# Designing a nanobody against an Actinomycetes antibiotic biosynthesis monooxygenase

Target sequence: MEGPAGPRRPPVLHHHPGLNMIGRLMTMTAHPGKGGALAAVLLRVADRLHSFPGCEIYLISQDTADPDTVHVTEVWQDEASAQAALAAPSRADGPSPAEVLALLSSPPHRTDLTVLGGVGLPTADGQP

Starting nanobody, numbered sequentially along the chain: QVQLVESGGGLVQAGGSLRLSCAASGLTLSNYDLGWFRQAPGKEREFVAAIKTDGSTEYADSVKGRFTISRDNSKNTQYLQMNSLKPEDTAVYYCAAYRASIFSLYDLEVYWGQGTQVTVSS

All structures and effects on binding described here are computed rather than measured.

## Step 1: Ser101Gly + Asp107Thr

Problem: What happens when the binder's CDR3 loop gains flexibility and loses a negative charge?

Solution: Ser101Gly + Asp107Thr comes out about level in the prediction. Neither design has a reliable pose to interpret. The starting nanobody remains the template, the best design so far.

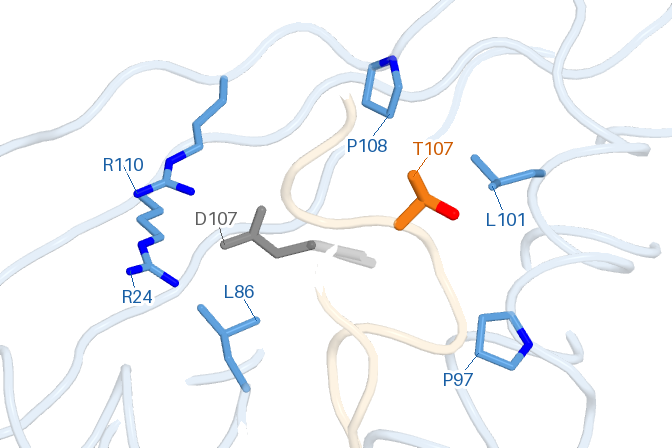
Asp107Thr, with the old side chain gray, the new one orange, and target residues including Arg24 and Arg110 blue. Dashes in these pictures mark polar contacts in a single prediction; the text counts only contacts that most of the models share.

## Step 2: Lys52Arg + Tyr98Arg + Leu105Asn

Problem: How does a more polar CDR3 fare alongside a conservative CDR2 substitution?

Solution: Lys52Arg + Tyr98Arg + Leu105Asn is expected to give a weaker binder. Lost hydrophobic surface may matter, but the poses are too uncertain to tell.

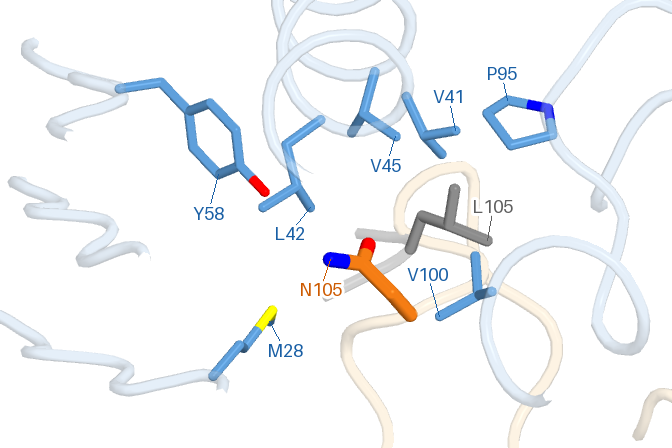
Leu105Asn with target Val45, Tyr58 and Val100.

## Step 3: Glu58Thr + Ser104Ile + Tyr106Phe

Problem: What about removing a charge from CDR2 and hydroxyls from CDR3?

Solution: Glu58Thr + Ser104Ile + Tyr106Phe leaves predicted binding about unchanged. The binder's placement remains uncertain, and the template stays.

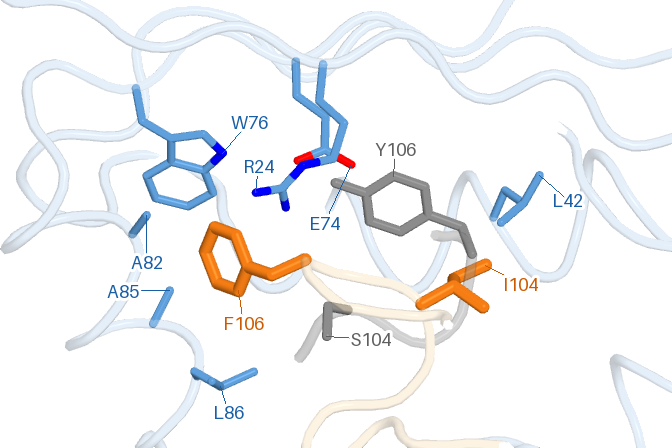
Ser104Ile + Tyr106Phe, old binder overlaid on the new pose, with target Trp76 and Leu86.

## Step 4: Tyr98Trp + Leu108Trp

Problem: What do two large aromatic side chains do in CDR3?

Solution: Tyr98Trp + Leu108Trp is predicted to stabilize the complex and becomes the template. A credible pose emerges: binder Trp98 rests against target Pro97, Ala98 and Leu101, while Trp108 meets target Leu101, Leu104, Pro107 and Pro108. The broad rings plausibly anchor the loop on this nonpolar patch, though neither is tested alone.

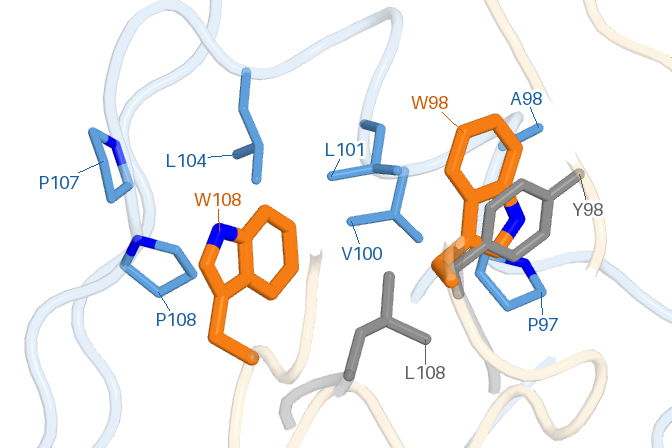
Tyr98Trp + Leu108Trp with target Pro97, Leu101 and Pro108.

## Step 5: Glu58Ser + Ile102Phe

Problem: What follows from shortening CDR2 position 58 and enlarging CDR3 position 102?

Solution: Glu58Ser + Ile102Phe comes out behind in the prediction. Binder Glu58 only grazes the target, and serine makes no lasting contact. Ile102 nestles among target Val45, Ser96, Pro97 and Val100, whereas phenylalanine moves to target Arg48 and Ala88. Vacating that largely nonpolar pocket is a likely cost.

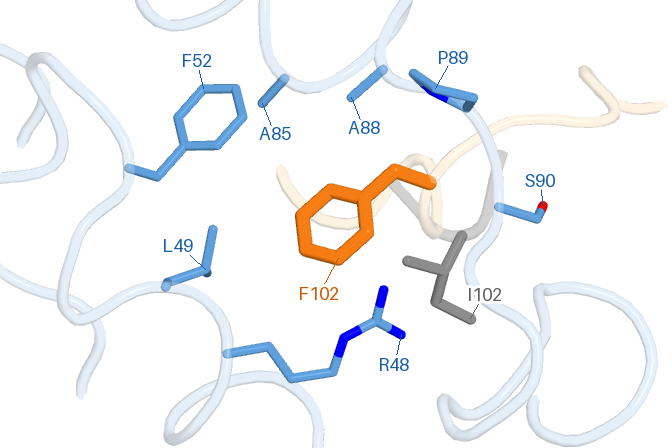
Ile102Phe with target Arg48 and Ala88.

## Step 6: Ser101Leu + Phe103Ile + Asp107Met

Problem: How does CDR3 respond to more aliphatic side chains?

Solution: Ser101Leu + Phe103Ile + Asp107Met is predicted to destabilize the complex. Binder Ser101 loses its hydrogen bonds to the target backbone at Leu86 and Ala88, and Asp107 its salt bridge to target Arg110. All three replacements find packing partners, but the pose shifts and binder Ile102 leaves target Val45 and Pro97, which may outweigh those gains.

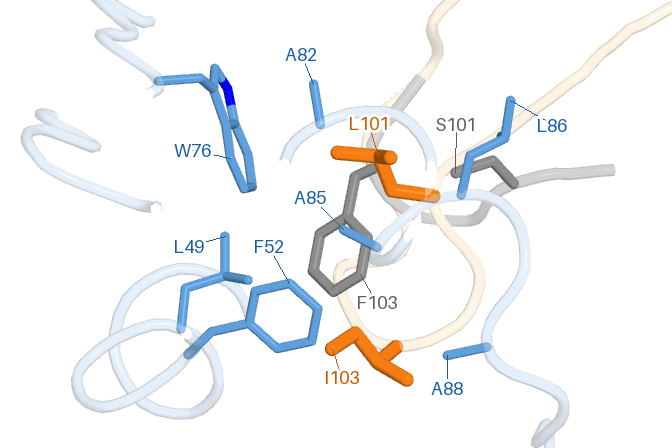
Ser101Leu + Phe103Ile, old binder overlaid on the new pose, with target Phe52, Ala85 and Leu86.

## Step 7: Ser101Gln + Ile102Gln + Trp108Tyr

Problem: What is the effect of two amides and a smaller ring in CDR3?

Solution: A weaker binder is expected from Ser101Gln + Ile102Gln + Trp108Tyr. In a shifted pose, binder Gln101 touches target Leu86, Gln102 finds no steady partner, and Tyr108 trades the target's Leu101 patch for Met26. Losing hydrophobic anchors probably contributes.

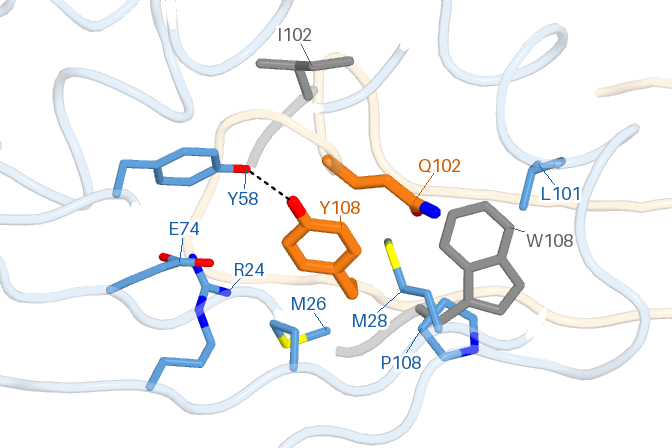
Ile102Gln + Trp108Tyr, old binder overlaid on the new pose, with target Met26 and Leu101.

## Step 8: Ile102Leu + Phe103Met + Tyr106Lys

Problem: What if CDR3 positions 102 and 103 change shape while 106 turns positive?

Solution: Ile102Leu + Phe103Met + Tyr106Lys comes out ahead in the prediction and is carried forward. The pose shifts, with binder Leu102 holding the pocket, reaching target Pro95 and hydrogen bonding through its backbone to target Tyr58. Met103 keeps target Leu49 and Ala85 and adds Phe52. Lys106 exchanges packing against target Tyr58 for contact with Arg24 and a salt bridge to Glu79. Both shape and charge pairing may help.

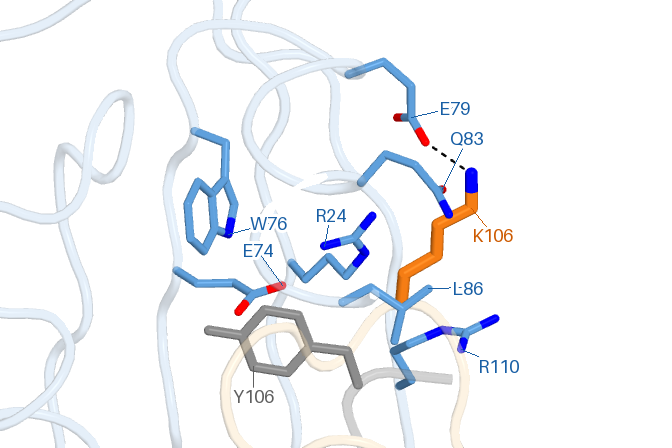
Tyr106Lys with target Arg24, Glu79 and Arg110.

## Step 9: Leu102Met + Met103Tyr + Val110Glu

Problem: How do an unbranched chain, a phenol and an acid suit CDR3?

Solution: Leu102Met + Met103Tyr + Val110Glu is predicted to destabilize the complex. Binder Met102 loses target Pro95, and Tyr103 leaves target Phe52 for Val45 and Arg48. Glu110 puts a charge against the target's nonpolar Leu101, a possible penalty. Binder Trp108 also loses target Met26.

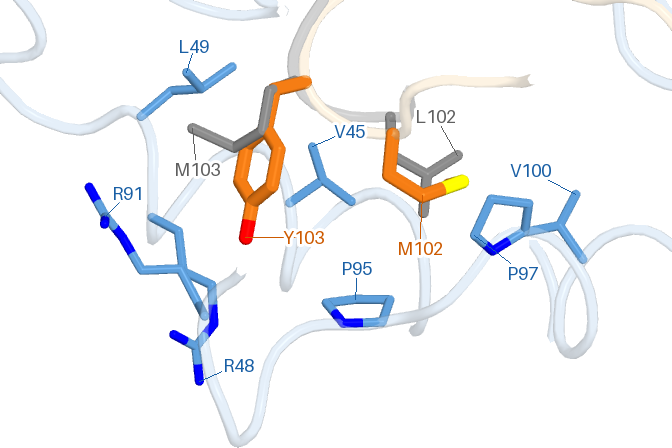
Leu102Met + Met103Tyr with target Val45, Arg48 and Pro95.

## Step 10: Leu105Gln + Asp107Tyr

Problem: What if CDR3 position 105 becomes polar and 107 aromatic?

Solution: Leu105Gln + Asp107Tyr is expected to bind about as well as the template, which stays. Binder Gln105 gives up packing with target Val72 and Glu74 but hydrogen bonds to Tyr58, while Tyr107 settles against target Leu86. Gains and losses may cancel.

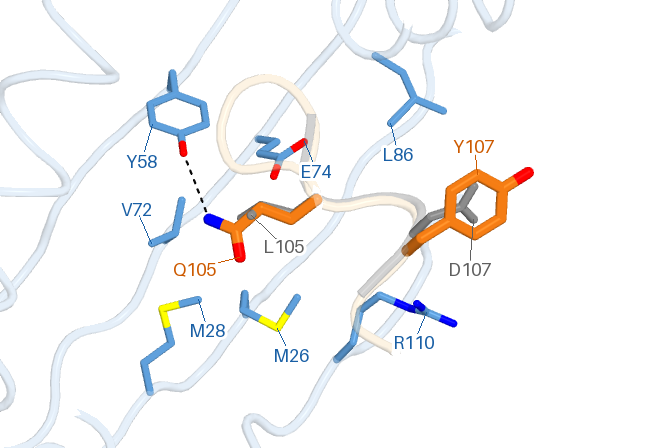
Leu105Gln + Asp107Tyr with target Tyr58, Val72 and Leu86.

## Step 11: Ala100Ile

Problem: What does extra nonpolar bulk do at CDR3 position 100?

Solution: The Ala100Ile variant is expected to be a stronger binder and becomes the template. Alanine reaches only target Pro97, whereas isoleucine also spans to Leu101. This lone substitution probably works by covering more of the hydrophobic helix face.

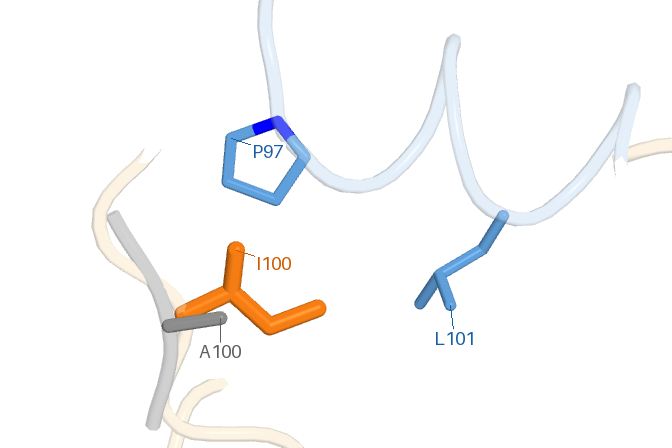
Ala100Ile with target Pro97 and Leu101.

## Step 12: Ser104Leu + Lys106Gly

Problem: What comes of enlarging CDR3 position 104 and removing the side chain at 106?

Solution: In the prediction, Ser104Leu + Lys106Gly comes out behind. Binder Leu104 still touches target Trp76 but lacks serine's hydrogen bond to Arg24. Gly106 retains the backbone bond to target Arg110 while forfeiting the Glu79 salt bridge, a plausible cause.

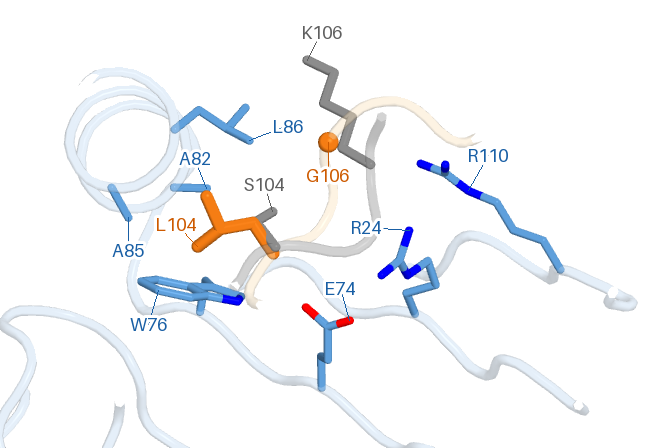
Ser104Leu + Lys106Gly with target Arg24, Trp76 and Arg110.

## Step 13: Leu102Met + Ser104Gly + Leu105Met

Problem: How does a more flexible CDR3 fare?

Solution: Leu102Met + Ser104Gly + Leu105Met is predicted to destabilize the complex severely. Binder Met105 loses leucine's packing with target Met26, Met28 and Val72 and its backbone bonds to Glu74 and Arg110. Met102 loses target Pro95, and Gly104 loses target Trp76 and Leu86. The branched leucines seem to seat the loop better.

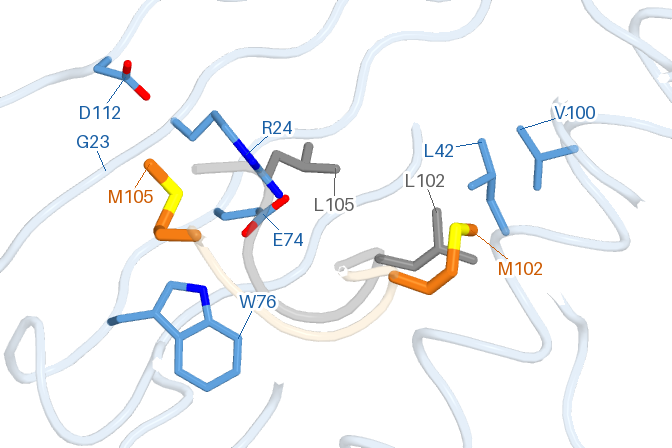
Leu102Met + Leu105Met, old binder overlaid on the new pose, with target Glu74 and Val100.

## Step 14: Ser101Ile + Leu102Tyr + Leu105Phe

Problem: What if those leucines become aromatic and position 101 grows?

Solution: A far weaker binder is expected from Ser101Ile + Leu102Tyr + Leu105Phe. Binder Ile101 keeps target Leu86, but Tyr102 loses target Pro95, Val100 and the bond to Tyr58. Phe105 abandons the target's Met26, Met28 and Val72 for Ile22. The rings may fit these sites poorly.

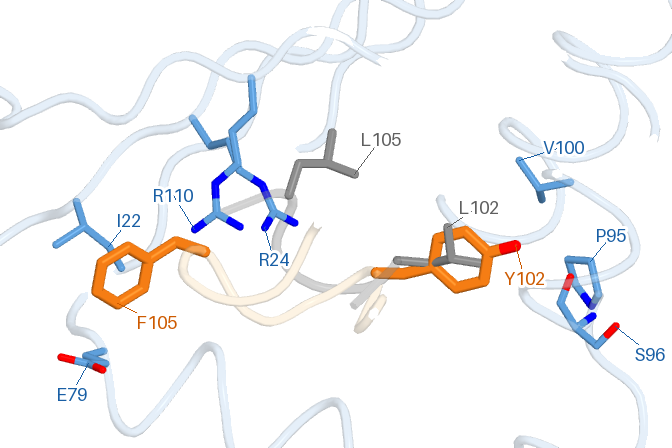
Leu102Tyr + Leu105Phe, old binder overlaid on the new pose, with target Ile22, Ser96 and Val100.

## Step 15: Leu102Phe

Problem: What does a ring at CDR3 position 102 do by itself?

Solution: Leu102Phe comes out far behind in the prediction. Phenylalanine keeps leucine's target partners, Val45, Tyr58, Pro95, Pro97 and Val100, so the contacts do not explain the drop. Crowding is one possibility.

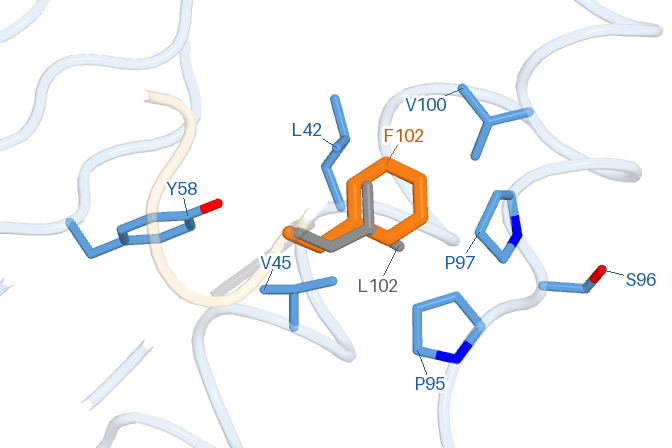
Leu102Phe with target Val45, Tyr58 and Pro97.

## Step 16: Ile100Asp + Lys106Glu + Asp107Gly

Problem: How does the target receive a more acidic CDR3?

Solution: Ile100Asp + Lys106Glu + Asp107Gly is predicted to destabilize the complex. As the pose shifts, binder Asp100 leaves target Pro97 and Leu101 to hydrogen bond with Ser90, and Gly107 only brushes target Leu86. Glu106 lacks the salt bridge to target Glu79 and approaches Glu74, where like charges probably repel.

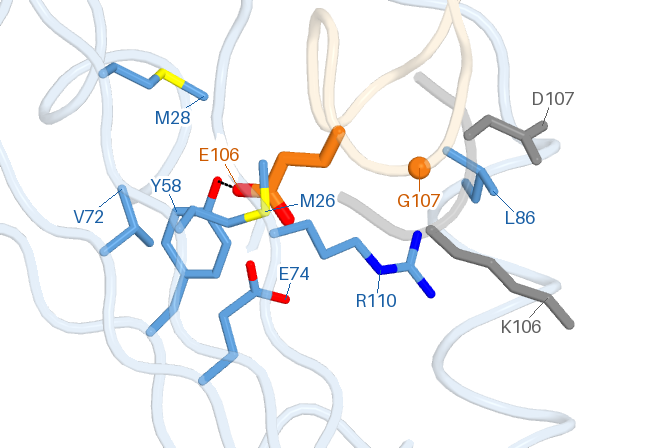
Lys106Glu + Asp107Gly, old binder overlaid on the new pose, with target Tyr58, Glu74 and Leu86.

## Step 17: Thr53Arg + Ser101Ala + Asp107Leu

Problem: What results from an arginine in CDR2 and two nonpolar substitutions in CDR3?

Solution: Thr53Arg + Ser101Ala + Asp107Leu is predicted to stabilize the complex and is kept. Binder position 53 has no persistent contact before or after, Ala101 stays against target Leu86, and Leu107 only skims it. Binder Met103 gains target Ala88, while Ser104 loses target Arg24 and Trp76. These contacts leave the improvement unexplained.

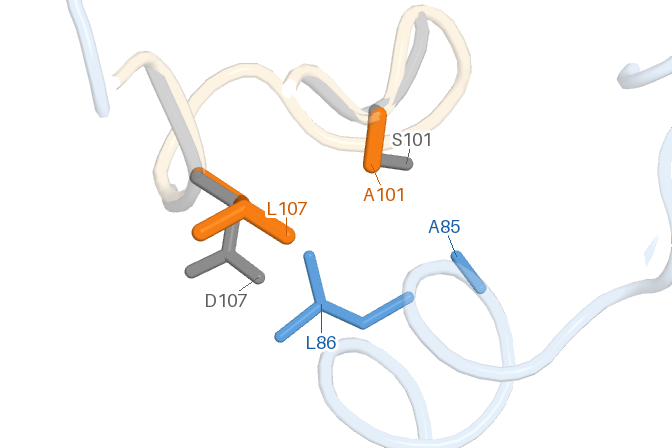
Ser101Ala + Asp107Leu with target Ala85 and Leu86.

## The resulting design

The best design overall combines steps 4, 8, 11 and 17. It has a confidently modelled interface and is expected to be a far stronger binder than the starting nanobody.

Final sequence: QVQLVESGGGLVQAGGSLRLSCAASGLTLSNYDLGWFRQAPGKEREFVAAIKRDGSTEYADSVKGRFTISRDNSKNTQYLQMNSLKPEDTAVYYCAAWRIALMSLKLWEVYWGQGTQVTVSS

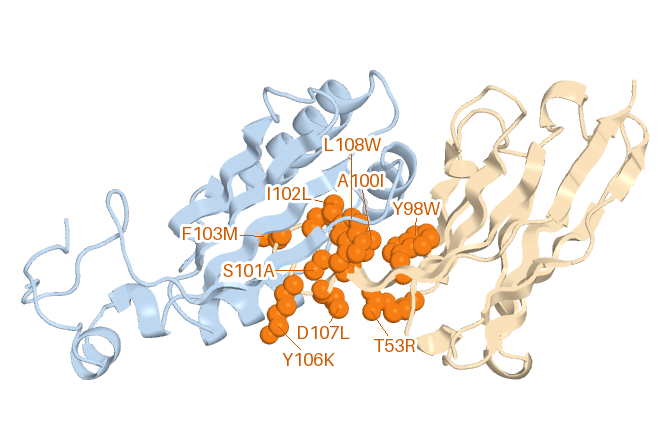
The final complex, target pale blue and binder pale orange, with side chains that differ from the start as orange spheres.

## What this target wants

The predictions favor a largely hydrophobic CDR3. Binder Trp98 and Ile100 cover the target helix around Pro97 and Leu101, supported by Val110 and framework Phe37 and Phe47. Trp108 bridges from that helix to target Met26 and Met28. Leu102 fills the pocket by target Val45, Met103 lies against target Leu49 and Phe52, and Leu105 sits on the target's strands, where glutamine also appears tolerable. Positive Lys106 complements target Glu79.

The clearest thing to avoid is phenylalanine at binder position 102. On evidence from combined substitutions only, the predictions also disfavor methionine, tyrosine or glutamine at 102, methionine or phenylalanine at 105, glycine at 106, and acids at 100, 106 or 110.